Designing a minibinder against a Bifidobacterium plasmid protein

A tryptophan sat on a strand of the binding site, amid a methionine-rich surface bordered by arginines and lysines. It belonged to the target, the plasmid replication, integration and excision activator from Bifidobacterium.

Target sequence: MVMAMTPVDVQRFGSLSVVAVMPDERDGQQKTDKRSGLPRWRVQALRQPVDGARAQLIYISVPSATPPSFPPMTLIDPVGLVAIDWAMNGSHGLSYMADAVREA

Starting 78-residue binder: NYYSIIYKYFSDEDQQRFFELLERKLEEKGISDKDEDGIKAAIREVLKTGGFKLPKGVSMDKLVDIFYALYDFVLDEQ

All structures and outcomes were computed predictions, with no experimental confirmation.

The binder's first two helices lay against the target's N-terminal stretch, from Met1 to Pro7. Its fourth helix covered target Ile84, Trp86, Met88 and Met97 and formed salt bridges nearby. Each round mutated the running best, initially this starting binder.

Round 1. Valine in place of Tyr3, with tryptophan in place of Gln15, yielded a binder predicted to grip far less firmly than the running best. In helix 1, valine traded target Met97 for Val82. In helix 2, tryptophan lost glutamine's hydrogen bond to the target's Met5 backbone. Either loss could have mattered, and neither mutation was kept.

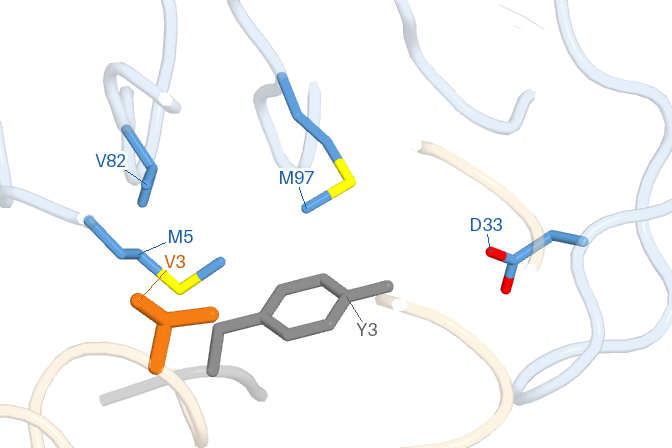
Valine (orange) in place of Tyr3 (gray), with target Met5, Val82 and Met97 (blue). Dashes in these pictures mark polar contacts in a single prediction; a bond that most other predictions lack is treated as absent in the text.

Round 2. Tyrosine in place of Phe19 and tryptophan in place of Leu75 made the binder neither tighter nor looser in prediction. Position 19, in helix 2, still met target Met1 and Met3, and position 75, in helix 4, still met target Met88. Flexible methionines may have accommodated the larger side chains. Neither mutation was retained.

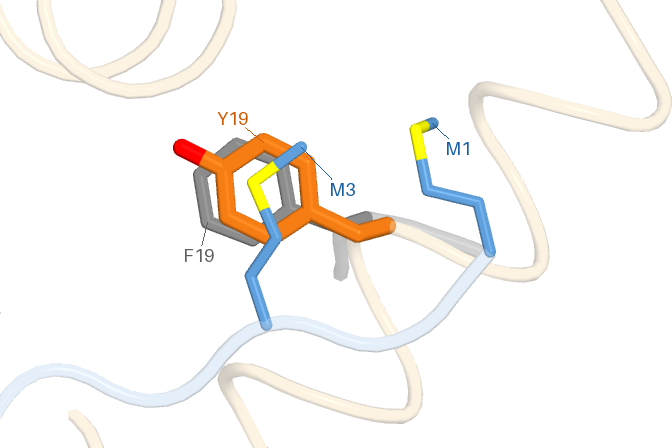
Tyrosine in place of Phe19, with target Met1 and Met3.

Round 3. When tyrosine in place of Leu75 and lysine in place of Gln78 were introduced, predicted binding was weakened. Tyrosine stayed against target Met88. At the binder's C-terminus, lysine lost glutamine's hydrogen bond to target Asn89, although its backbone bonded to target Arg26. The pair was dropped with its separate effects unresolved.

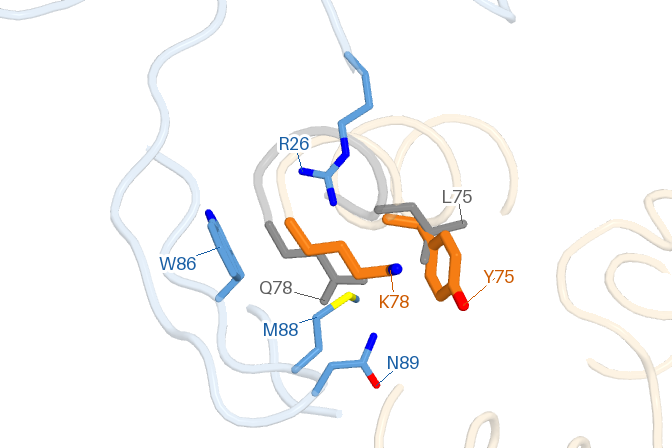
Lysine in place of Gln78 and tyrosine in place of Leu75, with target Arg26, Met88 and Asn89.

Round 4. Arginine in place of Glu36 and lysine in place of Leu75 gave a far weaker predicted grip and were discarded. The helix 3 glutamate had grazed target Lys34, and the leucine had rested on target Met88. Neither replacement could be placed reliably, so repulsion from the target's basic loops remained a conjecture.

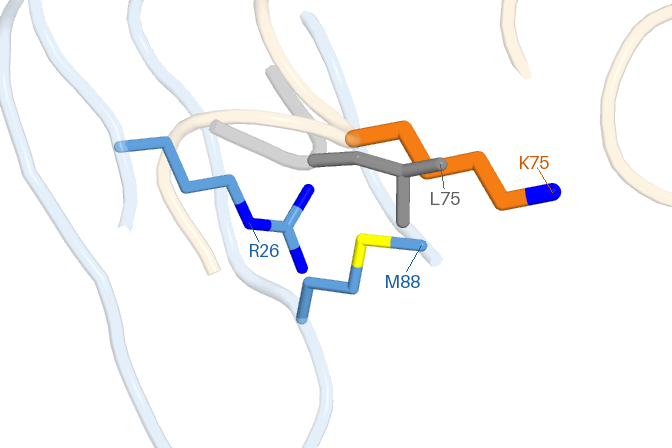
Lysine in place of Leu75, with target Arg26 and Met88.

Round 5. Phenylalanine in place of Tyr71 left the modelled binder about as tight as the running best and was not adopted. This helix 4 ring kept target Met1 but lost Met88, suggesting that the hydroxyl and the lost contact contributed little.

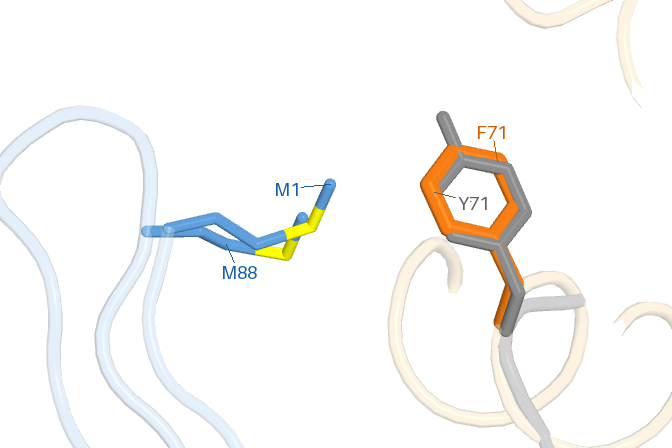
Phenylalanine in place of Tyr71, with target Met1 and Met88.

Round 6. With arginine in place of Gln16, predicted binding improved. This helix 2 position kept its contact with target Val2, added Ala4 and formed a salt bridge to Asp85. The long, positive side chain plausibly helped by pairing with a carboxylate that glutamine had left unused, although other contacts shifted too, including a new bridge from binder Asp72 to target Lys34. This design became the running best.

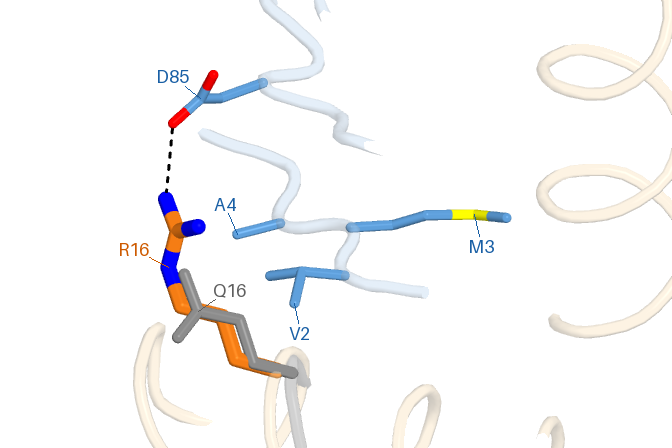
Arginine in place of Gln16, with target Val2, Ala4 and Asp85.

Round 7. Valine in place of Tyr7 and serine in place of Glu77 yielded a binder expected to hold far less firmly. In helix 1, valine no longer reached target Val82. In helix 4, the short, neutral serine lost the salt bridge to target Arg42 and the hydrogen bond to Ser95. Those polar losses were a plausible cause, though not isolated, and both mutations were dropped.

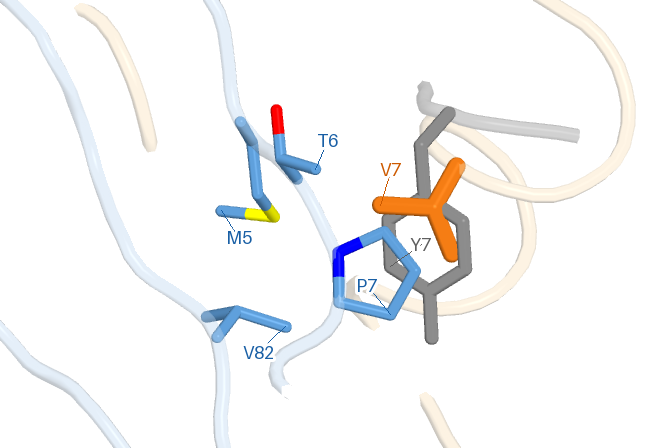
Valine in place of Tyr7, with target Met5, Pro7 and Val82.

Round 8. Leucine in place of Tyr7 made the binder neither tighter nor looser, as computed. It kept target Met5 and exchanged Pro7 and Val82 for Thr6, so an aromatic ring seemed dispensable here. The running best kept its tyrosine.

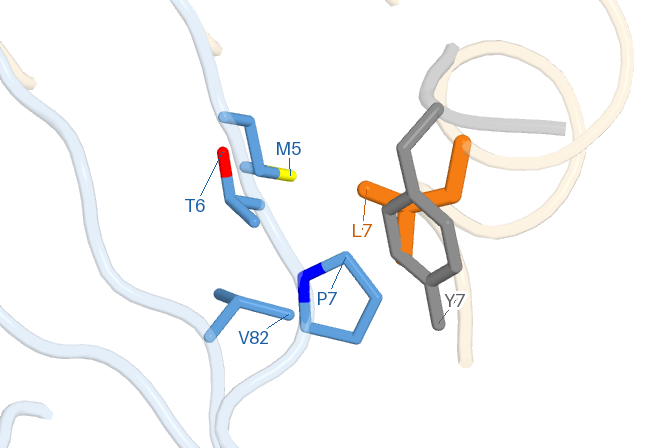
Leucine in place of Tyr7, with target Met5, Thr6, Pro7 and Val82.

Round 9. When alanine in place of Tyr7 and phenylalanine in place of Gln78 were introduced, modelled binding was greatly weakened. Little alanine retained only target Pro7. Phenylalanine kept glutamine's neighbours, but its ring could not supply the hydrogen bond to target Asn89. Both losses may have contributed, and the pair was set aside.

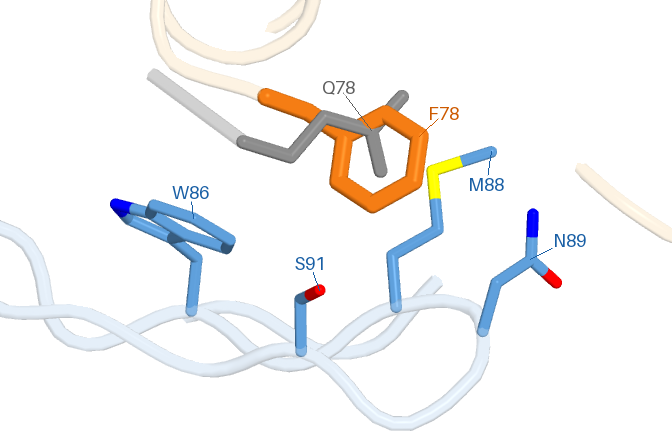
Phenylalanine in place of Gln78, with target Trp86, Met88 and Asn89.

Round 10. Tryptophan in place of Glu77 produced a far less firm predicted grip and was rejected. The ring lay against target Arg42, Tyr59 and Ser95, but the salt bridge and hydrogen bond vanished, along with the contact to target Trp86. This single mutation suggested that bulk could not substitute for glutamate's charge and hydrogen bonding.

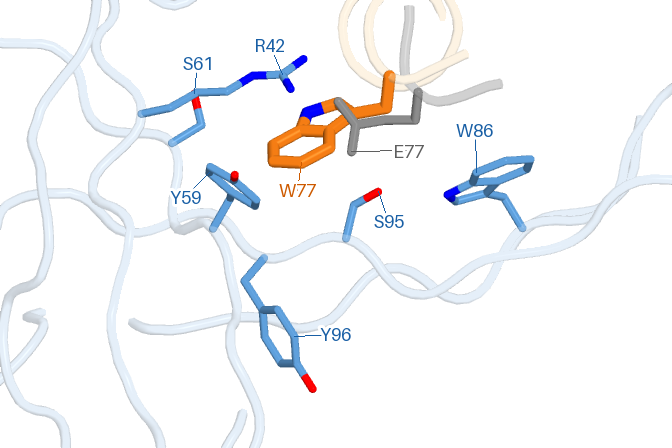
Tryptophan in place of Glu77, with target Arg42, Tyr59, Trp86 and Ser95.

Round 11. Histidine in place of Tyr7 and tryptophan in place of Phe73 made a looser binder in prediction. Histidine lost target Val82. Tryptophan, in helix 4, kept target Ser61, Ile84, Ser95 and Met97 and added Arg40. The contacts did not reveal which mutation was responsible, and neither was kept.

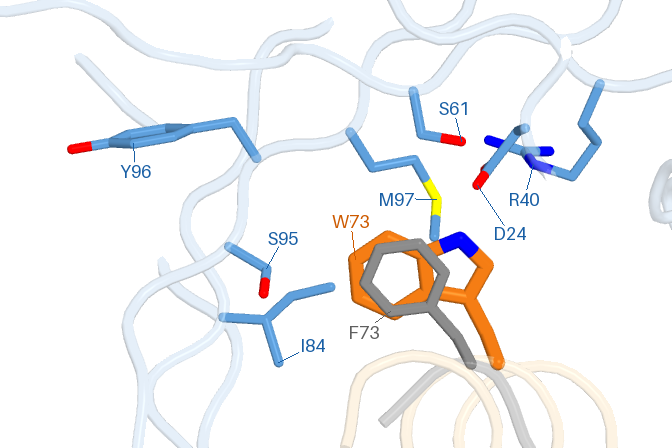
Tryptophan in place of Phe73, with target Arg40, Ile84 and Met97.

Round 12. With proline in place of Gln78, computed binding was weakened, so glutamine stayed. Proline only brushed target Trp86 and lost Met88 and Asn89. Every replacement tried here had lost the hydrogen bond to target Asn89, which supported a role for that bond.

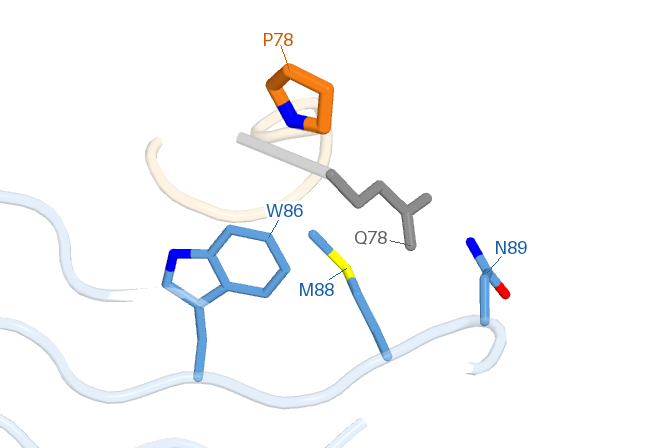
Proline in place of Gln78, with target Trp86, Met88 and Asn89.

Round 13. Tyrosine in place of Val74 yielded a binder predicted to grip far less firmly. This helix 4 position kept target Met3 and Trp86 and gained Met1, but binder Leu75 came away from target Met88, among other shifts. The large ring may have crowded a space suited to valine, which was retained.

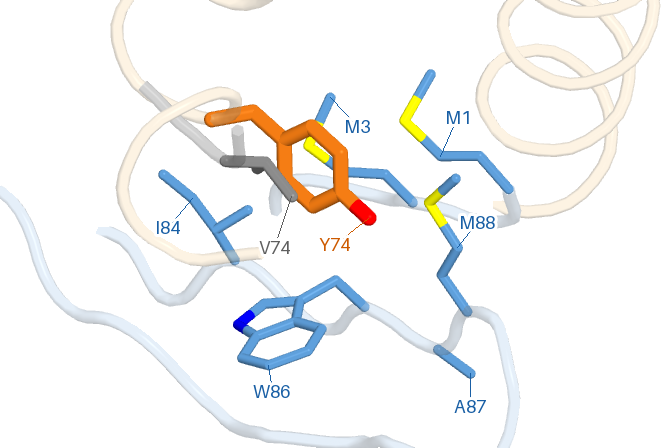
Tyrosine in place of Val74, with target Met1, Met3, Trp86 and Met88.

Round 14. Methionine in place of Tyr7 made the modelled binder looser and was discarded. It preserved tyrosine's partners and added target Thr6. The contacts did not explain the decline, especially as leucine had surrendered some of those partners without apparent cost.

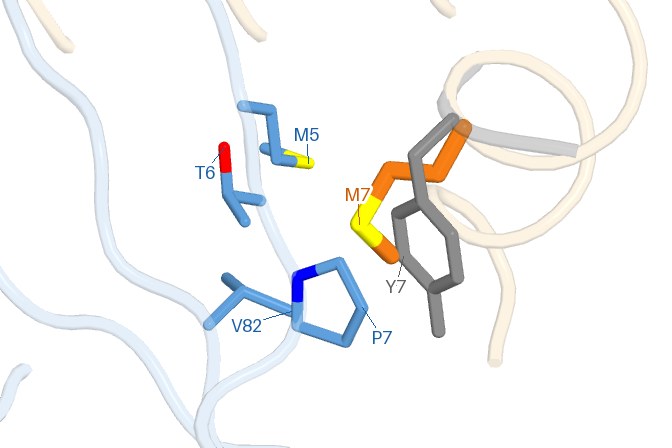
Methionine in place of Tyr7, with target Met5, Thr6, Pro7 and Val82.

Round 15. When serine in place of Asn1 and aspartate in place of Ala69 were introduced, predicted binding improved. At the binder's N-terminus, serine lost a hydrogen bond to the target's Gly80 backbone and only skimmed Asp99. In helix 4, aspartate grazed target Lys34, as alanine had, while that lysine's salt bridge moved from binder Asp72 to Glu36. Extra negative charge near a basic loop may have helped, but the contacts gave no clear explanation, and neither mutation was tested alone. Both joined the running best.

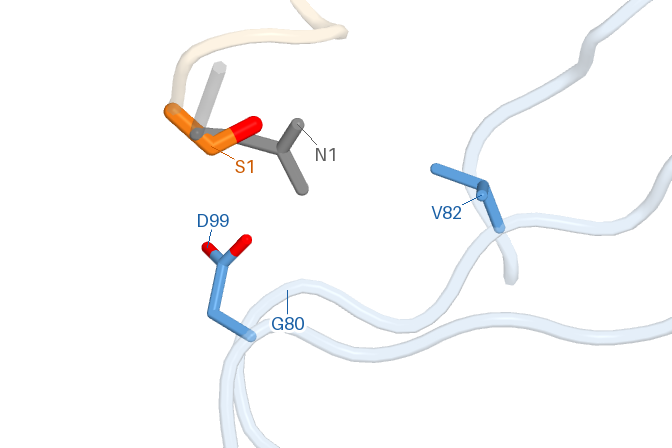
Serine in place of Asn1, with target Gly80, Val82 and Asp99.

Round 16. Aspartate in place of Glu36 and arginine in place of Phe73 gave a binder expected to grip far less firmly. The shorter acid lost the bridge to target Lys34. Arginine paired with target Asp33, but left Ser61, Ile84 and Ser95 and sat near the target's similarly charged Arg40. Lost contacts and repulsion could both have contributed, and the pair was dropped.

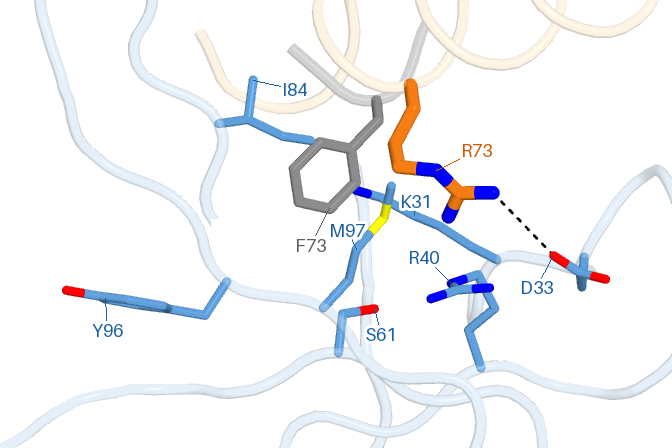
Arginine in place of Phe73, with target Asp33, Arg40, Ile84 and Met97.

The overall best was the round 15 design, carrying Ser1, Arg16 and Asp69. It was predicted to bind far better than the starting binder, and its interface was modelled with confidence.

Final sequence: SYYSIIYKYFSDEDQRRFFELLERKLEEKGISDKDEDGIKAAIREVLKTGGFKLPKGVSMDKLVDIFYDLYDFVLDEQ

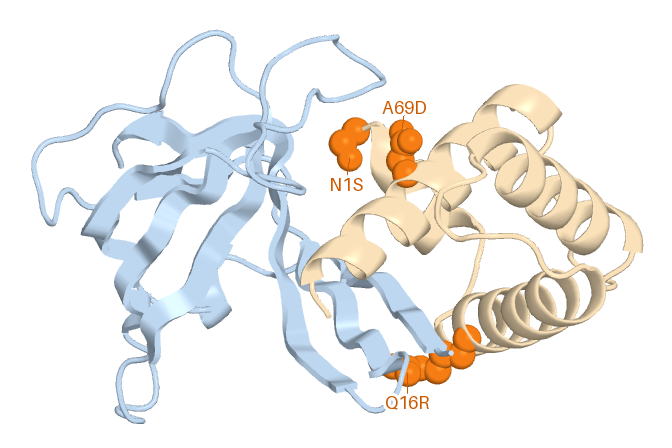
The final complex, with the target pale blue, the binder pale orange and the side chains that differ from the start as orange spheres.

The predictions favored a hydrophobic binder face with well-placed polar partners around it. Binder Tyr3, Tyr7, Phe19, Leu70, Tyr71, Phe73, Val74 and Leu75 covered the target's methionine-rich surface, while binder Gln15, Glu20 and Glu23 hydrogen-bonded to its N-terminal backbone. Binder position 7 accepted tyrosine or leucine, 19 and 71 accepted phenylalanine or tyrosine, and 75 accepted leucine or tryptophan. Position 74 did better with compact valine.

Around that face, the favored pairings were binder Arg16 with target Asp85, binder Glu77 with target Arg42 and Ser95, and binder Gln78 with target Asn89, with acidic side chains facing target Arg26, Lys31 and Lys34. Single mutations argued against methionine at binder position 7, tyrosine at 74, tryptophan at 77 and proline at 78. Paired mutations cautioned, less conclusively, against small side chains at 3, 7 and 77, tryptophan at 15 and 73, and positive charge at 36, 73, 75 and 78.